An arginine on a β-strand was the most distinctive residue of the site examined on the target, a DUF3037 domain-containing protein. Its positive charge lay in a mixed surface of strands and helices that also presented acidic side chains, a tyrosine and several leucines.

The target sequence was: MRDVYEYAVIRVVPRVERGELINAGVVLYCQPRDYLCARVELDETRLHALDAHADVDGVRHALGAYELSCTTDAGPLGGEPLGSRFRWLTAPRSTIVQTGPVHAGLTADPGAELERLVARLVRSL

The binder was a 123-residue nanobody (VHH) with the starting sequence: DVQLVESGGGLVQPGGSLRLSCAASGFTFSNYNMGWFRQAPGKEREFIGGIFAGSGYTYYAVSVKGRFTISRDNSKNTLYLQMNSLRPEDTAVYYCAAIDRAGSVRPGRYQYWGQGTLVTVSS

Predicted structure:
């Protein structure tokens, strides 16, 4: 049985005013399956190609906050329902770490779909 | 054939320090979020903290925050728990646990568990 899910790419925009970015993760929400998860993978070489002075540790910390906000009550969105967390995480923002637009799809396995999206959208060939 | 094997437990005096290790095999370690749990005699298993595979971000239960530090070494397939300022109430069997990065990291959702290592804090 396939269920509707939503996802967004998590992006790093090292200099927000320039608008150049790399993809560094995916956050995925599947309400019928009570599933919310983010996977992050930062390519430091690509980041430094956009900004040689980028704060890689700060970027990694901000990416980790996405992972924490999805799955633990100890994060900044502790106590919020998963759908509310997804809407907050994917709200439009002009920050160094932000998401792209929300997209929808169908899946029988949201965990496998998250892995597929990371492989396609975050990892280079 | 997944295995998680904890080591480094033992007897330590209050205020002392101890470093636990968890050796992992049978899966791609770098694809798994890892956590530490403990169970004191007669108590329910308690989540201590975790570390994400992707970011390396760590988070801790209130009872150990500031005293315990989690780290991982993907080249050695090993998870660590550095325990400082140990107290008698830290006496417990300590377990490591693993969950696929695409799964939930809530304490009740971990897929693989170690057998545990005993830590005793006593004079």
């Amino acid at each position: 049985m396939r269920d509707v899910y939503e996802y967004a790419v998590i992006r790093v925009v090292p200099r927000v005013e320039r608008g150049e970015l790399i993809n560094a993760g995916v956050v995925l929400y599947c309400q019928p399956r009570d599933y919310l998860c983010a996977r992050v993978e930062l390519d430091e070489t690509r980041l430094h190609a956009l900004d040689a002075h980028a704060d890689v540790d700060g970027v990694r910390h901000a990416l980790g906050a996405y992972e924490l906000s999805c799955t633990t009550d100890a994060g900044p969105l502790g106590g919020e329902p998963l759908g509310s967390r997804f809407r907050w995480l994917t709200a439009p923002r002009s920050t160094i770490v932000q998401t792209g637009p929300v997209h929808a799809g169908l899946t029988a396995d949201p965990g496998a779909e998250l892995e597929r999206l990371v492989a396609r959208l975050v990892r280079s060939l | 054939d997944v295995q998680l094997v904890e080591s480094g437990g033992g007897l330590v005096q209050p205020g002392g320090s101890l470093r636990l290790s968890c050796a992992a095999s049978g899966f791609t370690f770098s694809n798994y979020n890892m956590g530490w749990f403990r169970q004191a005699p007669g108590k329910e298993r308690e989540f201590i903290g975790g570390i994400f595979a992707g970011s390396g971000y760590t988070y801790y239960a209130v009872s150990v925050k500031g005293r315990f530090t989690i780290s991982r070494d993907n080249s050695k397939n090993t998870l660590y728990l550095q325990m400082n300022s140990l107290r008698p109430e830290d006496t417990a069997v300590y377990y490591c646990a693993a969950i696929d990065r695409a799964g939930s990291v809530r304490p009740g959702r971990y897929q693989y568990w170690g057998q545990g290592t005993l830590v005793t804090v006593s004079s």

All structures were predicted, and every judgement of binding was computed from them rather than measured. Residues were numbered sequentially along each chain, not by an antibody convention. Each mutant was made from, and compared with, the best design so far. Initially this was the starting design, which could not be placed on the target with confidence.

The binder bearing S55->Y was predicted to engage the target less tightly than the starting design did. The mutation replaced a small hydroxyl side chain in CDR2 with a bulky phenol. Neither binder had a reliable pose, so no particular contact could account for the decline, and the serine was kept.

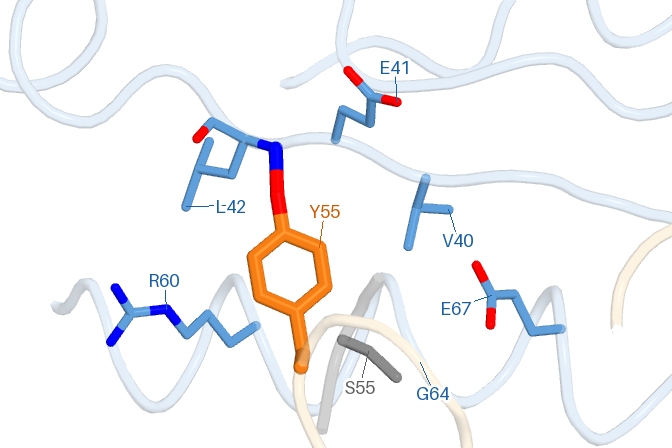
S55->Y is shown with the old side chain in gray, the new one in orange and target residues, including R60, G64 and E67, in blue. Throughout, dashed lines are the polar contacts of just the one model drawn; the text goes by what most predictions agree on, which may be fewer bonds.

With F52->L in place, computed binding fell. Leucine kept this CDR2 position hydrophobic but gave up the broad, flat face of the ring. That surface may have mattered, although the binder's placement remained too uncertain to show how.

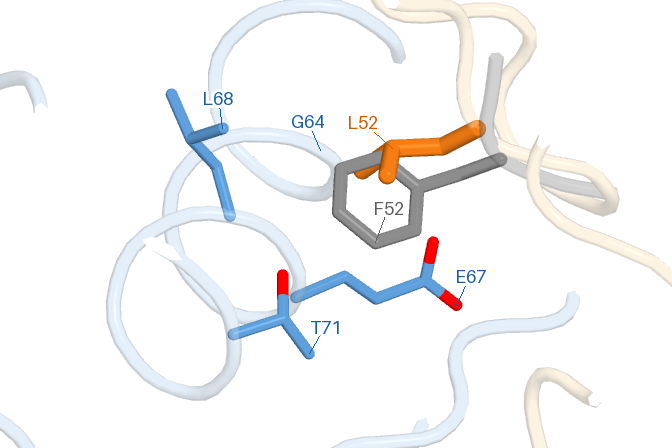
F52->L is shown with target residues G64, E67, L68 and T71.

The modelled affinity of the G54->R mutant appeared lower than that of the starting design. A long, charged side chain took the place of a flexible CDR2 glycine. Without a trustworthy complex, the effects of bulk, charge and backbone freedom could not be separated.

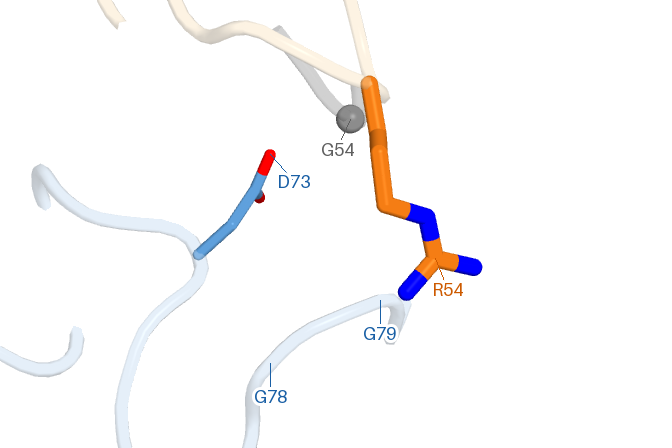
G54->R is shown with target residues D73, G78 and G79, the old binder being laid onto the new pose.

The Y59->L substitution reduced predicted affinity for the target. It removed both an aromatic ring and a hydroxyl from CDR2, and either loss could have been responsible. Once again, no dependable binding mode emerged, and the mutation was dropped.

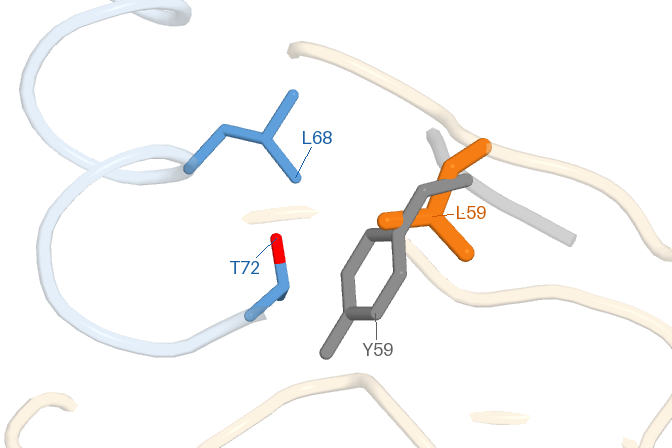
Y59->L is shown with target residues L68 and T72.

For the S55->A mutant, binding was computed to be weaker than that of the starting design. The pose was still unresolved, but both a smaller and a much larger residue had now fared worse than serine. This suggested that binder position 55 favored a hydroxyl held close to the backbone.

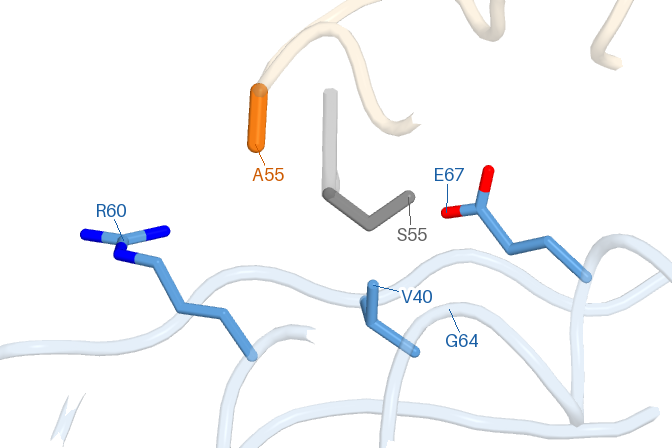
S55->A is shown with target residues V40, R60, G64 and E67.

When A102->S was applied, the hold on the target was predicted to strengthen. The nanobody, previously without a settled position, now adopted a well-defined one. In CDR3, S102 hydrogen-bonded through its backbone to target Y35, formed another hydrogen bond with the target's strand arginine, R39, and rested against target G111. The added hydroxyl plausibly helped to locate the loop by offering a polar interaction unavailable to a methyl group. This mutant became the best design so far.

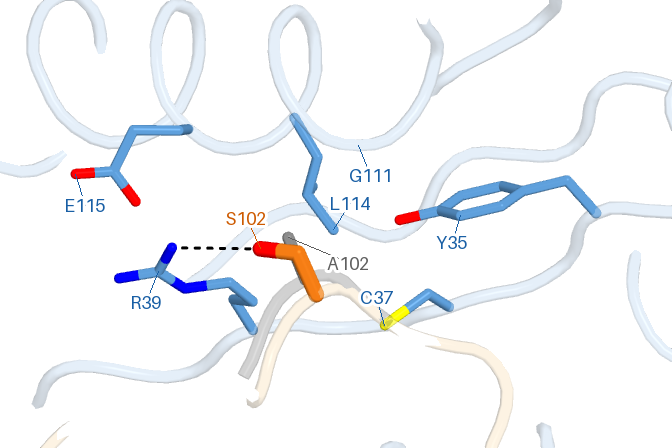
A102->S is shown with target residues including Y35, R39, G111 and E115.

The binder carrying R101->E was predicted to engage the target far less tightly than the best design so far. Binder R101, in CDR3, had lain against target R39 despite their like charges and had hydrogen-bonded to the backbone of target V40. Glutamate might have seemed a natural partner for R39, yet the mutant could no longer be placed reliably. Its shorter side chain, unable to donate a hydrogen bond, probably failed to replace the arginine's reach and packing surface.

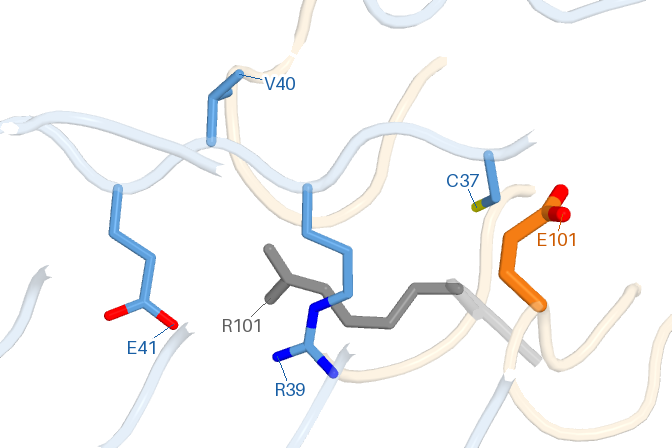
R101->E is shown on the earlier design's pose, with target residues C37, R39, V40 and E41.

With F52->N in place, modelled binding fell sharply. The binder's phenylalanine had covered E67, L68 and T71 on a target helix, whereas asparagine left the complex without a defined arrangement. Together with the earlier leucine result, this implied that the helix was best matched by a broad aromatic face, which a small polar amide could not supply.

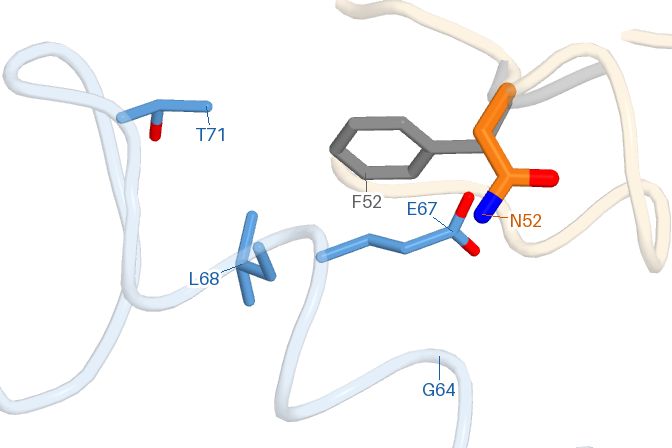
F52->N is shown on the earlier design's pose, with target residues G64, E67, L68 and T71.

The predicted affinity of the G54->P mutant appeared much lower than that of the best design so far. Binder G54 had only grazed target V40, R60 and E67, but with proline no credible pose remained. Since arginine had also been unfavorable here, glycine's value probably lay in its small size or its backbone freedom, both of which a proline ring removes.

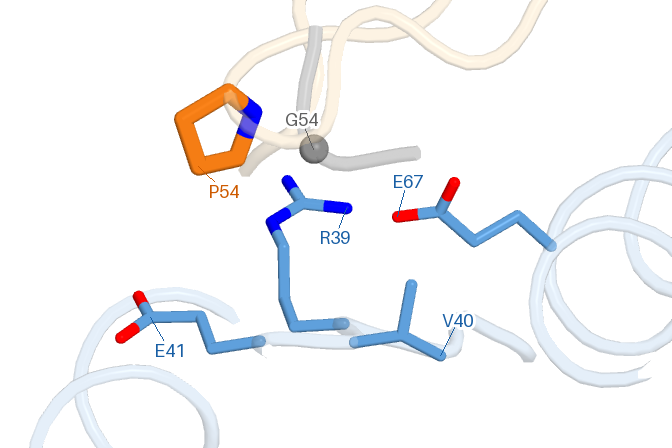
G54->P is shown with target residues R39, V40, E41 and E67.

The D100->H substitution enhanced computed affinity for the target. The CDR3 aspartate had made no consistent contact, whereas histidine leaned against target E115 and hydrogen-bonded to it. An imidazole that can donate a hydrogen bond was presumably a better neighbor for glutamate than another carboxylate. Elsewhere, the backbone of binder S55 gained a hydrogen bond to target E67, binder R101 formed a salt bridge with target E41, and binder S102 settled against E115. The mutation was carried forward.

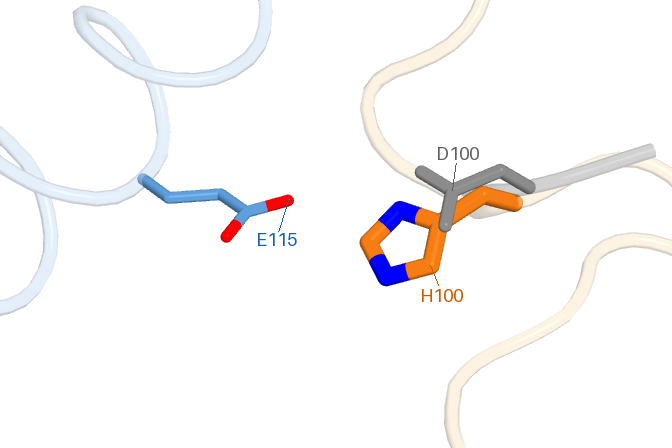
D100->H is shown with target residue E115.

In the case of S55->R, predicted binding was far weaker than that of the best design so far. Binder S55 had held target E67 through both its backbone and its hydroxyl. Arginine could in principle have paired with that glutamate, but the binder instead lost its defined placement. As with tyrosine and alanine, the likely shortcoming was the absence of a compact hydrogen-bonding group.

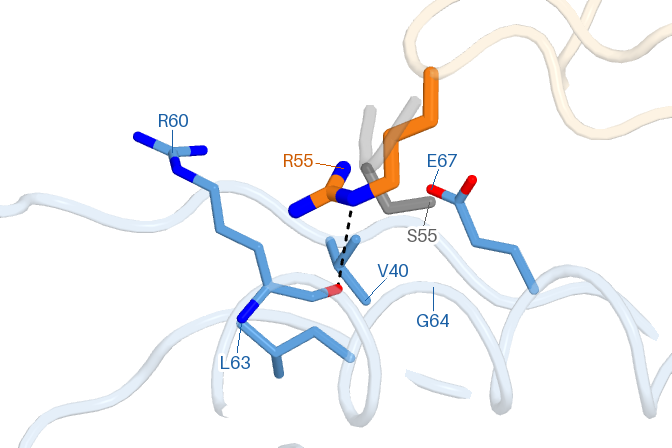
S55->R is shown with target residues V40, R60, L63, G64 and E67.

When S104->Q was introduced, association with the target was expected to strengthen. The CDR3 serine had hydrogen-bonded to the backbone of target L36, and glutamine preserved that bond while also lying against target Y35. Its longer side chain seemed to add packing along the strand without sacrificing the polar anchor. Although the salt bridge between binder R101 and target E41 disappeared, this mutant became the best design so far.

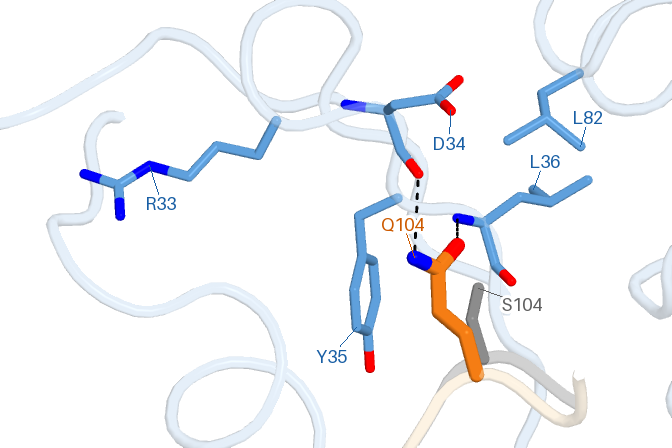
S104->Q is shown with target residues R33, D34, Y35, L36 and L82.

The binder bearing G103->T was modelled as engaging the target more tightly than the best design so far, and the mutation was retained. Glycine and threonine alike merely brushed target C37, so the contacts did not explain the gain. One possibility was that the β-branched residue restrained CDR3 in a useful conformation.

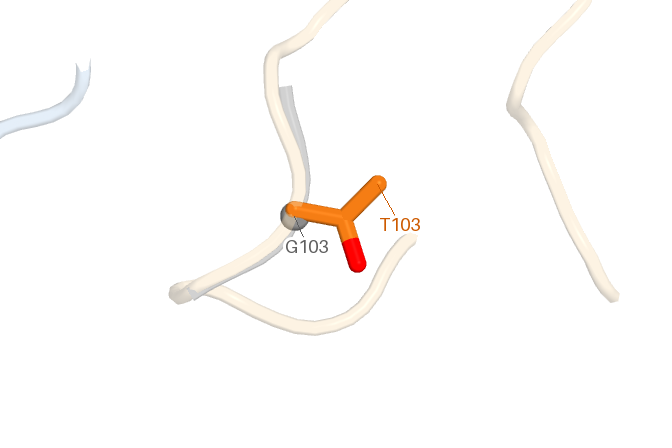
G103->T is shown with no target residue near enough to be drawn.

With the reversion S102->A in place, predicted binding fell. Alanine kept the backbone hydrogen bond to target Y35 and the packing against target G111 and E115, but lost the serine's hydrogen bonds to R39 and E115. A methyl group apparently offered nothing to offset that loss, in agreement with the earlier comparison of the same two residues. Serine was therefore kept.

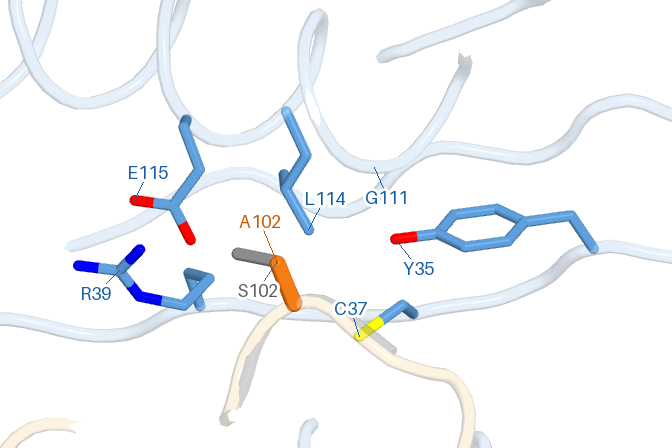
S102->A is shown with target residues including Y35, R39, G111 and E115.

The computed affinity of the R101->Y mutant appeared higher than that of the best design so far. Tyrosine gave up the arginine's hydrogen bond to the target V40 backbone, but stayed against target R39 and extended its packing to L114 and E115. A large neutral ring probably relieved the repulsion while covering more surface, a combination that glutamate had not offered. The backbone of binder S30, in CDR1, also gained a hydrogen bond to R39, while binder S102 lost its bond to R39 and binder S55 its backbone bond to target E67. The tyrosine was carried forward.

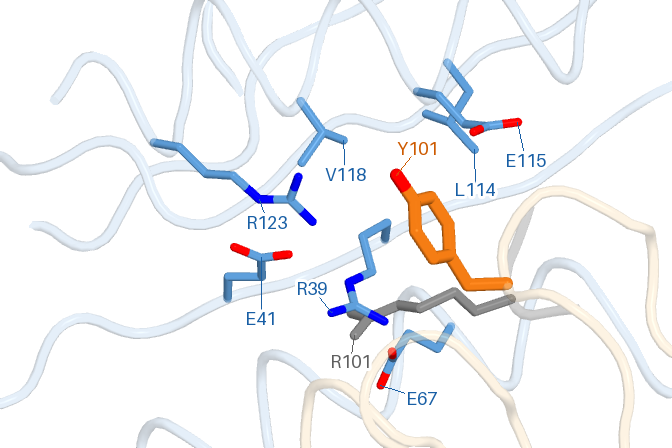
R101->Y is shown with target residues including R39, E41, L114, E115 and V118.

The N31->D substitution was roughly neutral with respect to predicted affinity. The CDR1 asparagine had made only glancing contact with target R39 and R123, and aspartate formed salt bridges with both. However, it also sat near the like charge of target E41, and binder Y59 lost contact with target T72. These costs, along with that of desolvating a carboxylate, may have cancelled the benefit. The mutation was not adopted.

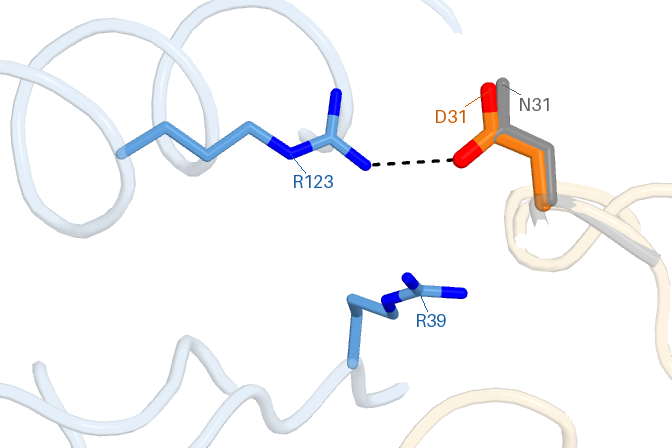
N31->D is shown with target residues R39 and R123.

For the S102->I mutant, modelled binding was about on par with that of the best design so far. Isoleucine retained the backbone bond to target Y35 and the contact with G111, but neither bonded to nor packed against target E115. Binder Q104 gained a hydrogen bond to the backbone of target D34, while binder Y59 and H100 lost their packing against target T72 and E115, respectively. The hydroxyl thus seemed dispensable when a larger side chain or adjustments nearby compensated for it. With no net advantage to isoleucine, serine stayed.

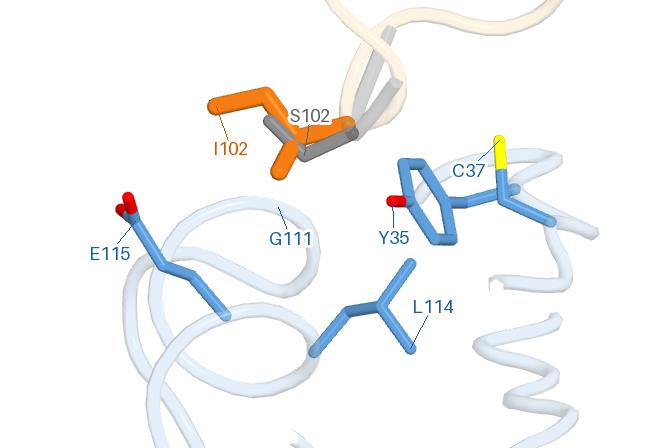
S102->I is shown with target residues Y35, C37, G111, L114 and E115.

The best design overall was D100->H/R101->Y/A102->S/G103->T/S104->Q, whose mutations formed a continuous stretch of CDR3. It had a confidently modelled interface and was predicted to bind far better than the starting design.

Its sequence was: DVQLVESGGGLVQPGGSLRLSCAASGFTFSNYNMGWFRQAPGKEREFIGGIFAGSGYTYYAVSVKGRFTISRDNSKNTLYLQMNSLRPEDTAVYYCAAIHYSTQVRPGRYQYWGQGTLVTVSS

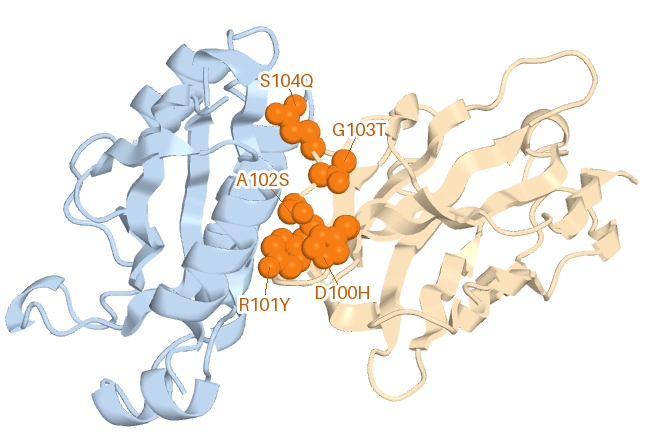
The whole final complex is shown with the target in pale blue, the binder in pale orange and the side chains that differ from the start as orange spheres.

Taken together, the predictions favored a CDR3 that bridged the target's R39 strand and its E115 helix. In the binder, this meant histidine at 100 against E115, a neutral aromatic at 101 across R39, L114 and E115, and a residue at 102 whose backbone bonded to Y35, with serine and isoleucine serving about equally. Threonine was preferred to glycine at 103, and the longer amide of glutamine at 104 lay along target Y35 and L36 while bonding to the strand's backbone. Binder V105 against target T71, the salt bridge from binder R106 to target D34 and the backbone bond from binder S30 to R39 added further contacts, although these positions were never varied.

In CDR2, the predictions favored aromatic rings along the target helix bearing E67 and L68: F52, Y59 and the untested Y57, which covered target H61, G64 and L68. Between them, they favored glycine at 54 and a compact serine at 55 to hydrogen-bond with E67. They disfavored removing the rings at 52 or 59, adding bulk or rigidity at 54 and 55, and trimming S55 or S102 to alanine. Charge complementarity alone was a poor guide, since glutamate at 101 and arginine at 55 greatly weakened predicted binding, and aspartate at 31 formed salt bridges without improving it.